# Reading a Greasy, Positively Charged Face: Minibinder Design on a DUF222 Domain

The problem at this site is a mixed surface. Helices on the target offer oily side chains to cover, but arginines are scattered among them, and each brings a positive charge that prefers a negative partner or open water. A binder has to bury the grease without stranding the charge.

The target is a DUF222 domain-containing protein from Nocardioides, and the binder is a 77-residue helical minibinder. Everything here is computed: a structure prediction model's interface score, not a laboratory assay, decides whether a mutant counts as better or worse, and the structures are modelled too.

Target sequence: MNELETYLRNHWTAAAGGVDLAHRVAGSHRGTDLGPPLATIATDIREDRTSLAEVMDQLGCDRGHVGPLAARVLERMGRLKPNGRLLRRSPVSDVLEVEALRSAVAGKASVWDALLAMQQRDGLAIGVDLEQLRARATDQLARLTGLHADLAHRALGRGA

Starting binder sequence: DDDLMALLERILRIMRRRGASRPDIREVKALIRQVRRLLKQLDNDDIGPPEAARIRVRLFQRAVRMLNMLDEALDDS

In silico complex, binder last:
Amino acid sequence: MNELETYLRNHWTAAAGGVDLAHRVAGSHRGTDLGPPLATIATDIREDRTSLAEVMDQLGCDRGHVGPLAARVLERMGRLKPNGRLLRRSPVSDVLEVEALRSAVAGKASVWDALLAMQQRDGLAIGVDLEQLRARATDQLARLTGLHADLAHRALGRGA
Amino acid sequence: DDDLMALLERILRIMRRRGASRPDIREVKALIRQVRRLLKQLDNDDIGPPEAARIRVRLFQRAVRMLNMLDEALDDS
């Protein structure tokens, strides 16, 4: 297995976690003004993982050996619940969740940056528009940054 | 959760069977201990929403790390 394949497989596994996190965060905000923008971002993140799959297919990179086990682990993680209590959202937890999503999107953006560099320097042939994927990630980061600023104002600010 | 811990222990067992290095085995064992502690914290009746959100992210990060280590071990044999 070459180093590019190892790199992409590691990100493929991490991206499954990112998709799950995004969907659970969006679900936690259903029925609030944060629900629609988070749901859109979650959809974009899932679509970008599908684009990563297409990139890996074109490069002959399989998705590795742990897909079925990873799916079971992530399913169990998604079902973790408070011990008979419903966790309430709080202003601080909202800020922290958006920070976690920003971190996940930044990791995804790094994949596109790496592949663009290889395309430019090594002539890597990929039929997926990497510049568009990078632009999508940049847009997702900007939207999460805007949500973060709004949440910080509401949750942490003392007014002005 | 016992079901999640059983899956993570299976990662360790597979890595041992495939001859993973001693440093890798130590790292996975440490990650499993960290997950166990995080699950106990999450199960605390007094946990607030910010702490719970932080713990869930940490759980995912550790699980993904272990899965990537297993994938590399399986690929090398």

In the starting model, binder helix 1 lies near target Arg72, Val73, Arg76 and Met77. Binder helix 2 reaches target Leu80. Binder helix 3 runs along much of the site, from target Arg88 and Val92 at one end to Arg9 and His65 at the other. The starting design is the first reference, and each mutant is compared with the reference of the moment.

## 1. p.Asp45Pro

Q: Binder residue 45 sits in the loop between helices 2 and 3. What happens when its acidic side chain gives way to proline?

A: The mutant comes out ahead in the prediction and becomes the reference. Local contacts don't explain this, since both Asp45 and Pro45 only graze target Asn83 and Arg85. Elsewhere, binder Asp2 gains a salt bridge with target Arg72, and binder Ile11 now packs against target Leu69. One possible reason is that proline stiffens the loop.

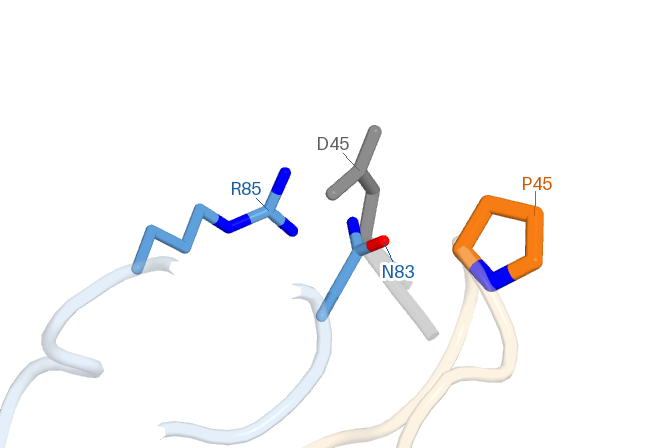
Close-up of p.Asp45Pro with the old side chain in gray, the new one in orange, and target Asn83 and Arg85 in blue. Each close-up shows one of several predicted models, with close polar atoms joined by dashes; the description keeps to bonds found in a majority of the models.

## 2. p.Asp71Leu

Q: Asp71 lies on binder helix 3, near the end that faces target Arg9. Can a greasy leucine of similar size take its place?

A: This edit is predicted to be severely damaging, and the reference stays. Asp71 forms a salt bridge with target Arg9, hydrogen-bonds through its side chain to the backbone of target His65, and touches Val66. With leucine, the model no longer settles on a trustworthy placement. Leucine has neither charge nor polar groups to replace those bonds, which probably accounts for the loss.

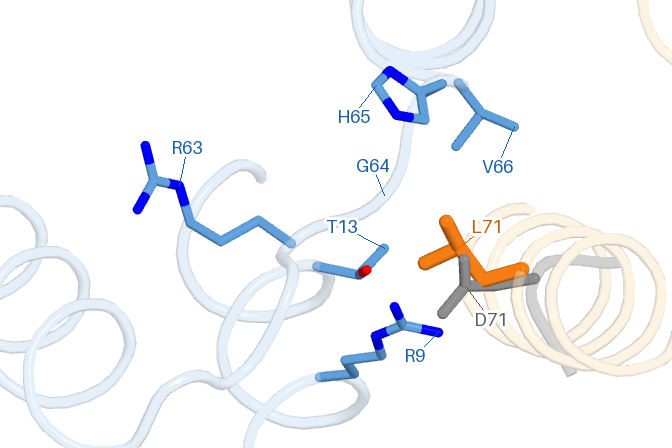
Close-up of p.Asp71Leu with target Arg9, Thr13, Arg63, Gly64, His65 and Val66.

## 3. p.Ala63Val + p.Asp71Thr

Q: Threonine at binder position 71 keeps a polar group but drops the charge. How does it fare alongside a slightly larger side chain at position 63, also on helix 3?

A: The double mutant falls far behind in the prediction, so the reference is unchanged. Ala63 only skims target Val73 and Met77, whereas Asp71 holds the Arg9 salt bridge and the His65 hydrogen bond. Neither new side chain can be placed with confidence. Loss of the negative charge is a likely contributor, but the pair doesn't separate the two edits.

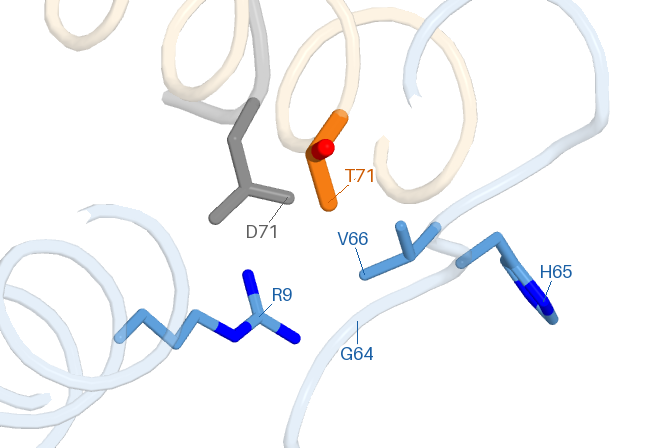
Close-up of p.Asp71Thr with target Arg9, Gly64, His65 and Val66.

## 4. p.Arg10Val + p.Leu70Met

Q: Binder Arg10, on helix 1, sits close to target Arg72, like charge near like. Does replacing it with valine help, when Leu70 on helix 3 becomes methionine at the same time?

A: The mutant underperforms in silico, and the reference holds. Val10 escapes the charge clash but only brushes target Leu69. Met70 keeps Leu70's contact with Val66 and adds Leu69. Meanwhile the binder's first residues shift: Asp2 loses its salt bridge with target Arg72 while Asp3 gains one with Arg76. These mixed changes don't clearly explain the result or show which edit matters.

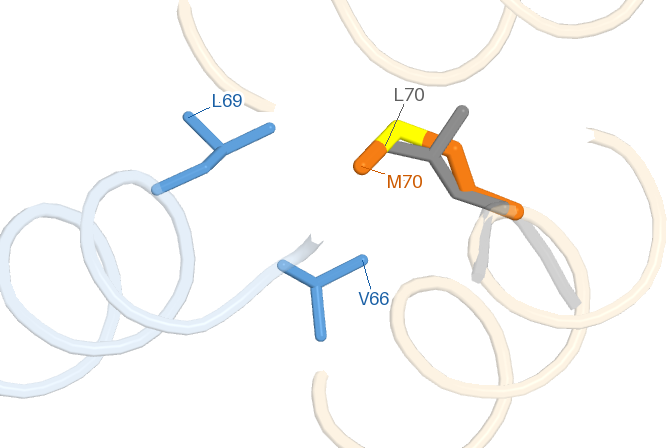
Close-up of p.Leu70Met with target Val66 and Leu69.

## 5. p.Leu42Tyr + p.Val64Ile

Q: Two side chains grow here, one on binder helix 2 and one in the middle of helix 3. Is there room for them?

A: The larger pair outperforms the reference in silico and replaces it. Leu42 packs on target Leu80 and Pro82; Tyr42 covers both and adds Lys81, while the backbone pairing with Asn83 remains. Ile64 keeps Val64's contact with Ala14 and adds Thr13. Greater buried surface is a plausible reason, though the credit can't be divided. Small losses come too, including the Asn68 hydrogen bond to target Thr13.

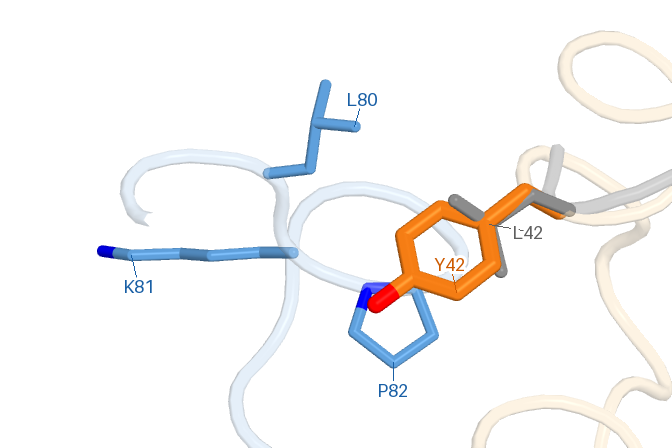
Close-up of p.Leu42Tyr with target Leu80, Lys81 and Pro82.

## 6. p.Ile11Ala + p.Ile64Tyr

Q: If a bigger side chain fits at binder position 64, does a much bigger one fit as well, with Ile11 on helix 1 trimmed to alanine?

A: Binding is predicted to weaken greatly, and the reference remains in place. Ile11 packs on target Leu69, and Ile64 on Thr13 and Ala14; in the mutant, neither position has a reliable modelled placement. Tyrosine may be too bulky for its spot, while alanine gives up greasy surface. Either edit could be responsible, or both.

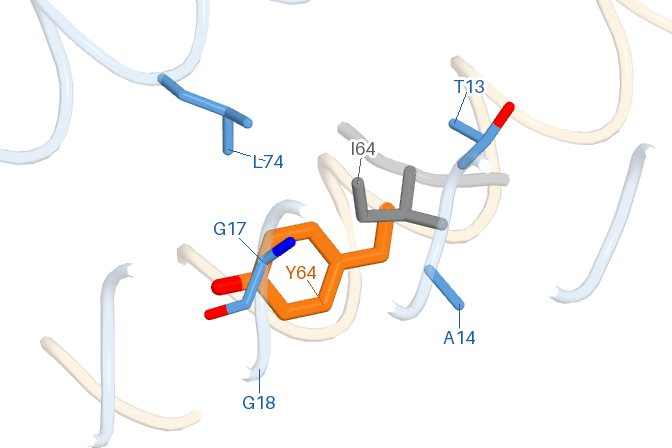
Close-up of p.Ile64Tyr with target Thr13, Ala14, Gly17, Gly18 and Leu74.

## 7. p.Asp3Gly + p.Phe60Asn

Q: What is the price of removing a charge near the binder's start and an aromatic ring from helix 3 together?

A: The pair is predicted to be tolerated, with a score about level with the reference, which is kept. Asp3 loses its salt bridge with target Arg76, and Gly3 merely grazes that residue. Phe60 touches Gly17, Leu74 and Met77, but Asn60 keeps only Met77. Asn68 regains a hydrogen bond to Thr13. The lost contacts would suggest a penalty, so the even result isn't explained by them.

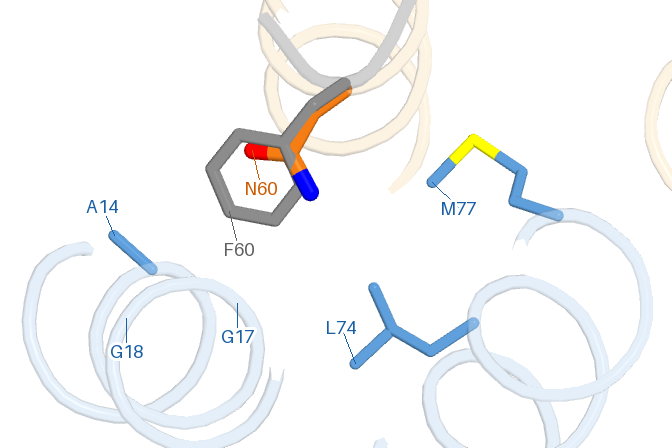
Close-up of p.Phe60Asn with target Ala14, Gly17, Gly18, Leu74 and Met77.

## 8. p.Leu74Glu

Q: Near the end of binder helix 3, Leu74 faces target His65, with Arg9 in the neighborhood. Would a negative charge be welcome here?

A: It is predicted to be highly damaging, and the reference is retained. Leu74 packs against His65, but Glu74 leaves the model without a dependable arrangement. A charged side chain is costly to bury where a greasy one had been, which may outweigh any attraction to nearby arginine.

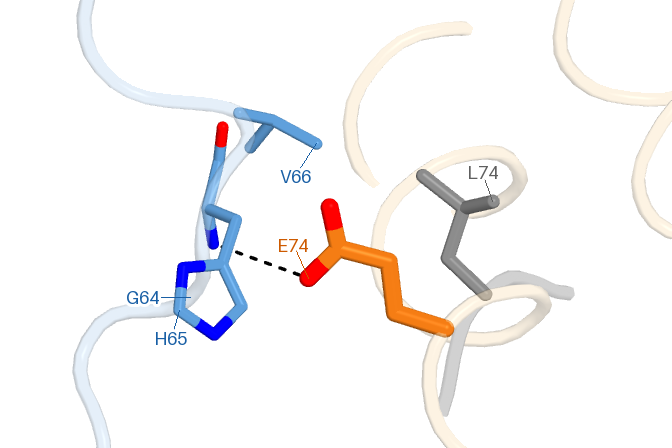
Close-up of p.Leu74Glu with target Gly64, His65 and Val66.

## 9. p.Pro50Ala

Q: Pro50 lies at the start of binder helix 3. Does the interface need this particular residue?

A: Apparently not: the edit is tolerated in the prediction, and the reference carries on. Both Pro50 and Ala50 pack on target Val92. The neighboring Pro49 loses its contact with Leu87. Since alanine is also small and nonpolar, it can plausibly fill the same role.

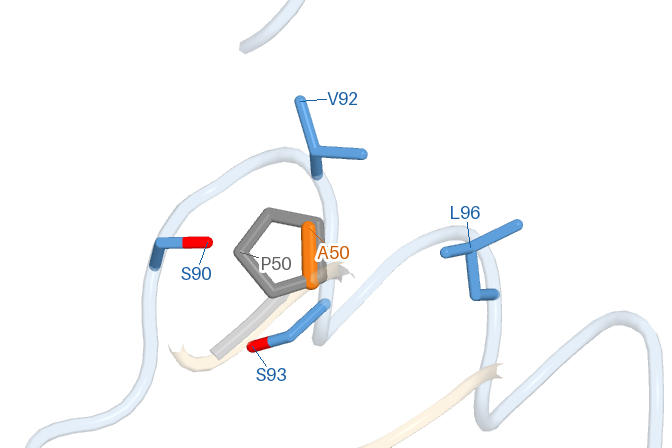
Close-up of p.Pro50Ala with target Ser90, Val92, Ser93 and Leu96.

## 10. p.Asn68Ile

Q: Asn68, on binder helix 3, is polar among greasy neighbors. What if it becomes greasy too?

A: The mutant scores about the same as the reference, so nothing is carried forward. Asn68 hydrogen-bonds to target Asn10 and packs on it; Ile68 loses the bond but touches both Asn10 and Thr13. Nearby, Ile64, Leu67 and Glu72 each lose a contact. Added greasy surface may roughly offset the missing hydrogen bond.

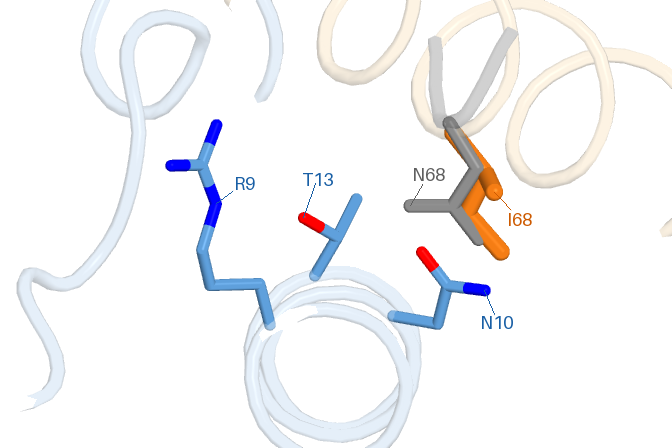
Close-up of p.Asn68Ile with target Arg9, Asn10 and Thr13.

## 11. p.Val57Trp + p.Ala63Tyr

Q: Two positions on binder helix 3 make only light contact. Do large aromatic rings turn them into anchors?

A: The mutant comes out behind in the prediction, and the reference stands, even though both edited positions gain contact. Trp57 packs on target Leu21 and Ala100, and Tyr63 on Val73 and Met77. But helix 1 pays: Leu7 loses Arg72 and Val73, and Leu4 trades Met77 for Leu80. The bulk may push helix 1 off its preferred seat, though the edits aren't tested apart.

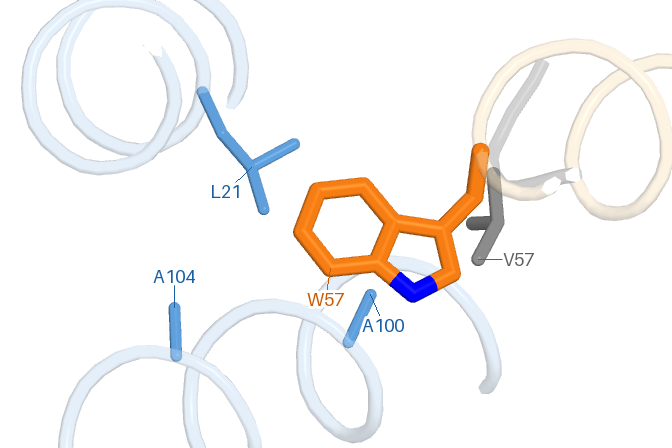
Close-up of p.Val57Trp with target Leu21, Ala100 and Ala104.

## 12. p.Leu39Gln + p.Pro49Asn

Q: Can polar side chains serve at binder position 39 on helix 2 and position 49 at the start of helix 3?

A: This mutant is predicted to bind less well, leaving the reference as it was. Leu39 packs on target Leu80, which Gln39 hardly reaches. Asn49 gains a side-chain hydrogen bond to the backbone of Arg88 and a backbone one to Ser93, but gives up packing on Ser90. Lost greasy contact at Leu80 may outweigh the new bonds, though the blame can't be assigned to one edit.

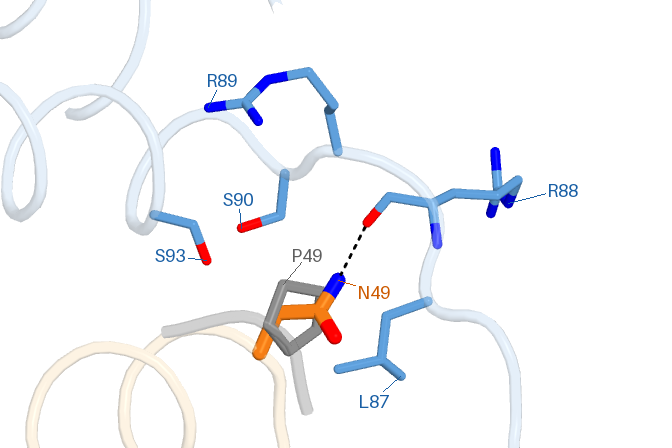
Close-up of p.Pro49Asn with target Leu87, Arg88, Arg89, Ser90 and Ser93.

## 13. p.Glu72Ala + p.Leu74Val

Q: Valine is greasy like leucine, only smaller. Is that enough at binder position 74 when Glu72, also on helix 3, is cut back to alanine?

A: The prediction puts this mutant far behind, and the reference is not replaced. Val74 still packs on target His65, but Ala72 has no steady partner where Glu72 had packed on Thr6. Leu67 also lets go of Val66. Both edits shrink side chains, so reduced coverage is a reasonable suspicion, yet these modest losses don't fully explain so large a drop.

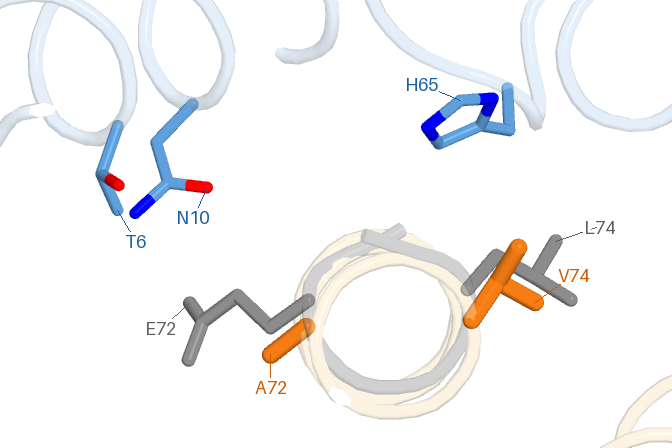
Close-up of p.Glu72Ala + p.Leu74Val with target Thr6, Asn10 and His65.

## 14. p.Leu39Lys + p.Pro50Leu

Q: Position 39 now receives a positive charge, while position 50 receives a larger greasy side chain. Where does that leave the binder?

A: It underperforms the reference in silico, and the reference continues. Lys39 scarcely meets target Leu80. Leu50 swaps Val92 for Leu96, and contacts from Pro49, Leu67 and Asn68 disappear. A charged lysine is a poor match for greasy Leu80, which may contribute, but the role of Leu50 remains open.

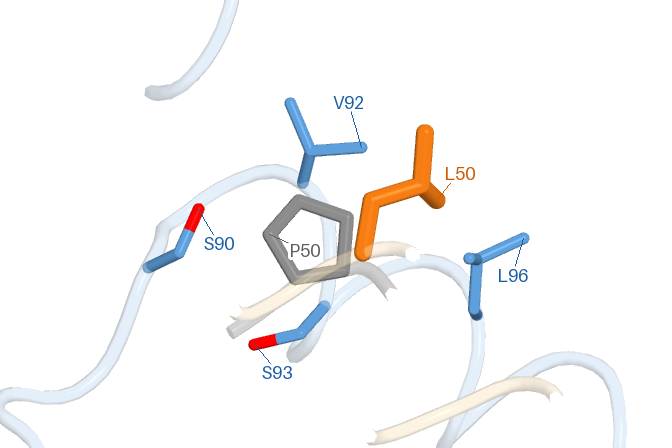
Close-up of p.Pro50Leu with target Ser90, Val92, Ser93 and Leu96.

## 15. p.Asp43Glu + p.Leu70Ile

Q: Both edits are conservative: acid for acid on binder helix 2, greasy for greasy on helix 3. Does the interface notice?

A: It does, with the mutant predicted to be damaging overall and the reference kept. Glu43 stays near target Asn83 but no longer approaches Gly84. Ile70 only skims Val66 and Leu69, where Leu70 packs firmly on Val66, and Leu67 loses Val66 too. The branched shape of isoleucine may suit this spot less well, although the paired edit leaves that uncertain.

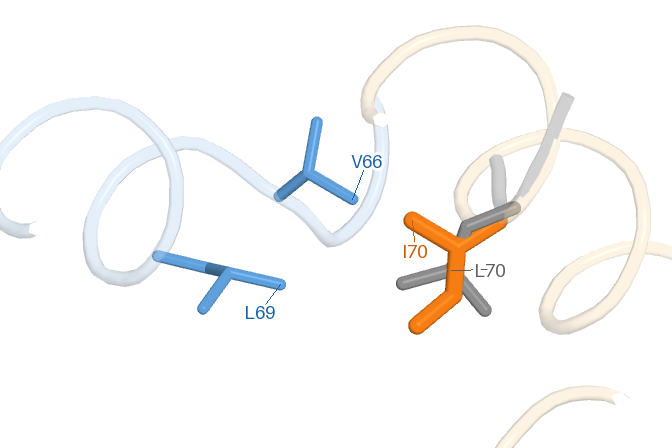
Close-up of p.Leu70Ile with target Val66 and Leu69.

## 16. p.Leu4Phe + p.Ala53Thr

Q: Binder helix 1 gains an aromatic ring at position 4, and helix 3 gains a small polar side chain at position 53. How do these work together?

A: The mutant is predicted to be advantageous and becomes the new reference. Leu4 packs on target Arg76 and Met77; Phe4 instead covers Val73, Met77 and Leu80. Thr53 keeps Ala53's packing on Ser93 and Leu96 and adds a hydrogen bond to Ser93. Leu39 loses its contact with Leu80. The wider greasy coverage and the new bond both look favorable, but their shares are unknown.

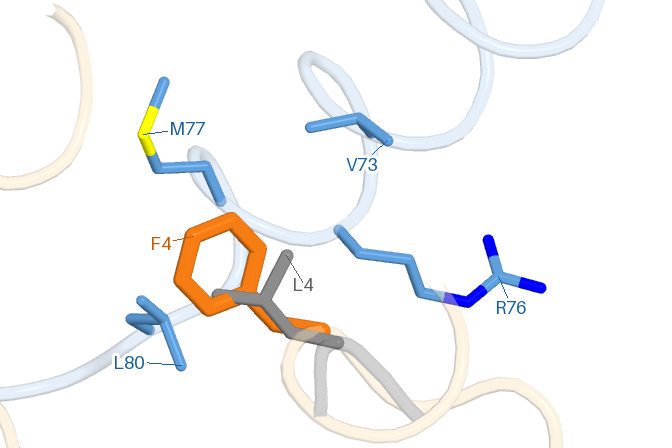
Close-up of p.Leu4Phe with target Val73, Arg76, Met77 and Leu80.

## The best design and what this target wants

The last mutant is the best overall. It carries p.Leu4Phe, p.Leu42Tyr, p.Asp45Pro, p.Ala53Thr and p.Val64Ile, and is predicted to be far ahead of the starting design.

Final binder sequence: DDDFMALLERILRIMRRRGASRPDIREVKALIRQVRRLLKQYDNPDIGPPEATRIRVRLFQRAIRMLNMLDEALDDS

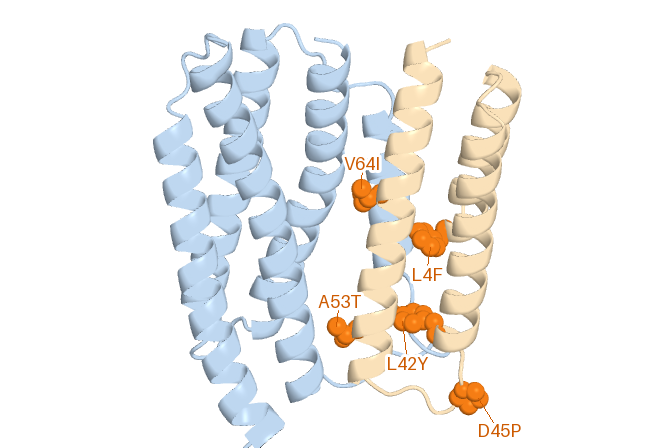
The whole final complex, with the target in pale blue, the binder in pale orange, and side chains that differ from the start as orange spheres.

The predictions most clearly favor an acid at binder position 71, where Asp71 meets target Arg9 and the backbone of His65. Leucine alone is severely damaging there, and threonine fails in a pair. Position 74 favors leucine against His65: glutamate alone fails badly, and valine does so beside a second edit.

Greasy contact matters around target Val73, Met77 and Leu80. Phe4 and Tyr42 serve it in the final model, though each arrived with a partner edit. Polar or charged replacements at position 39 sit in weaker mutants, again never alone. Position 64 appears to accept isoleucine, while tyrosine appears in a failed pair. Leucine remains the safest choice at position 70, since methionine and isoleucine both occur in weaker pairs.

Some positions look flexible. Position 50 accepts alanine, and position 68 accepts isoleucine. Asparagine at 60 is tolerated together with glycine at 3.

What the predictions advise against is removing the acid that answers Arg9, burying charge against His65, and assuming that more contact is always better. The bulky rings at positions 57 and 63 gain contacts of their own, yet their mutant still falls behind.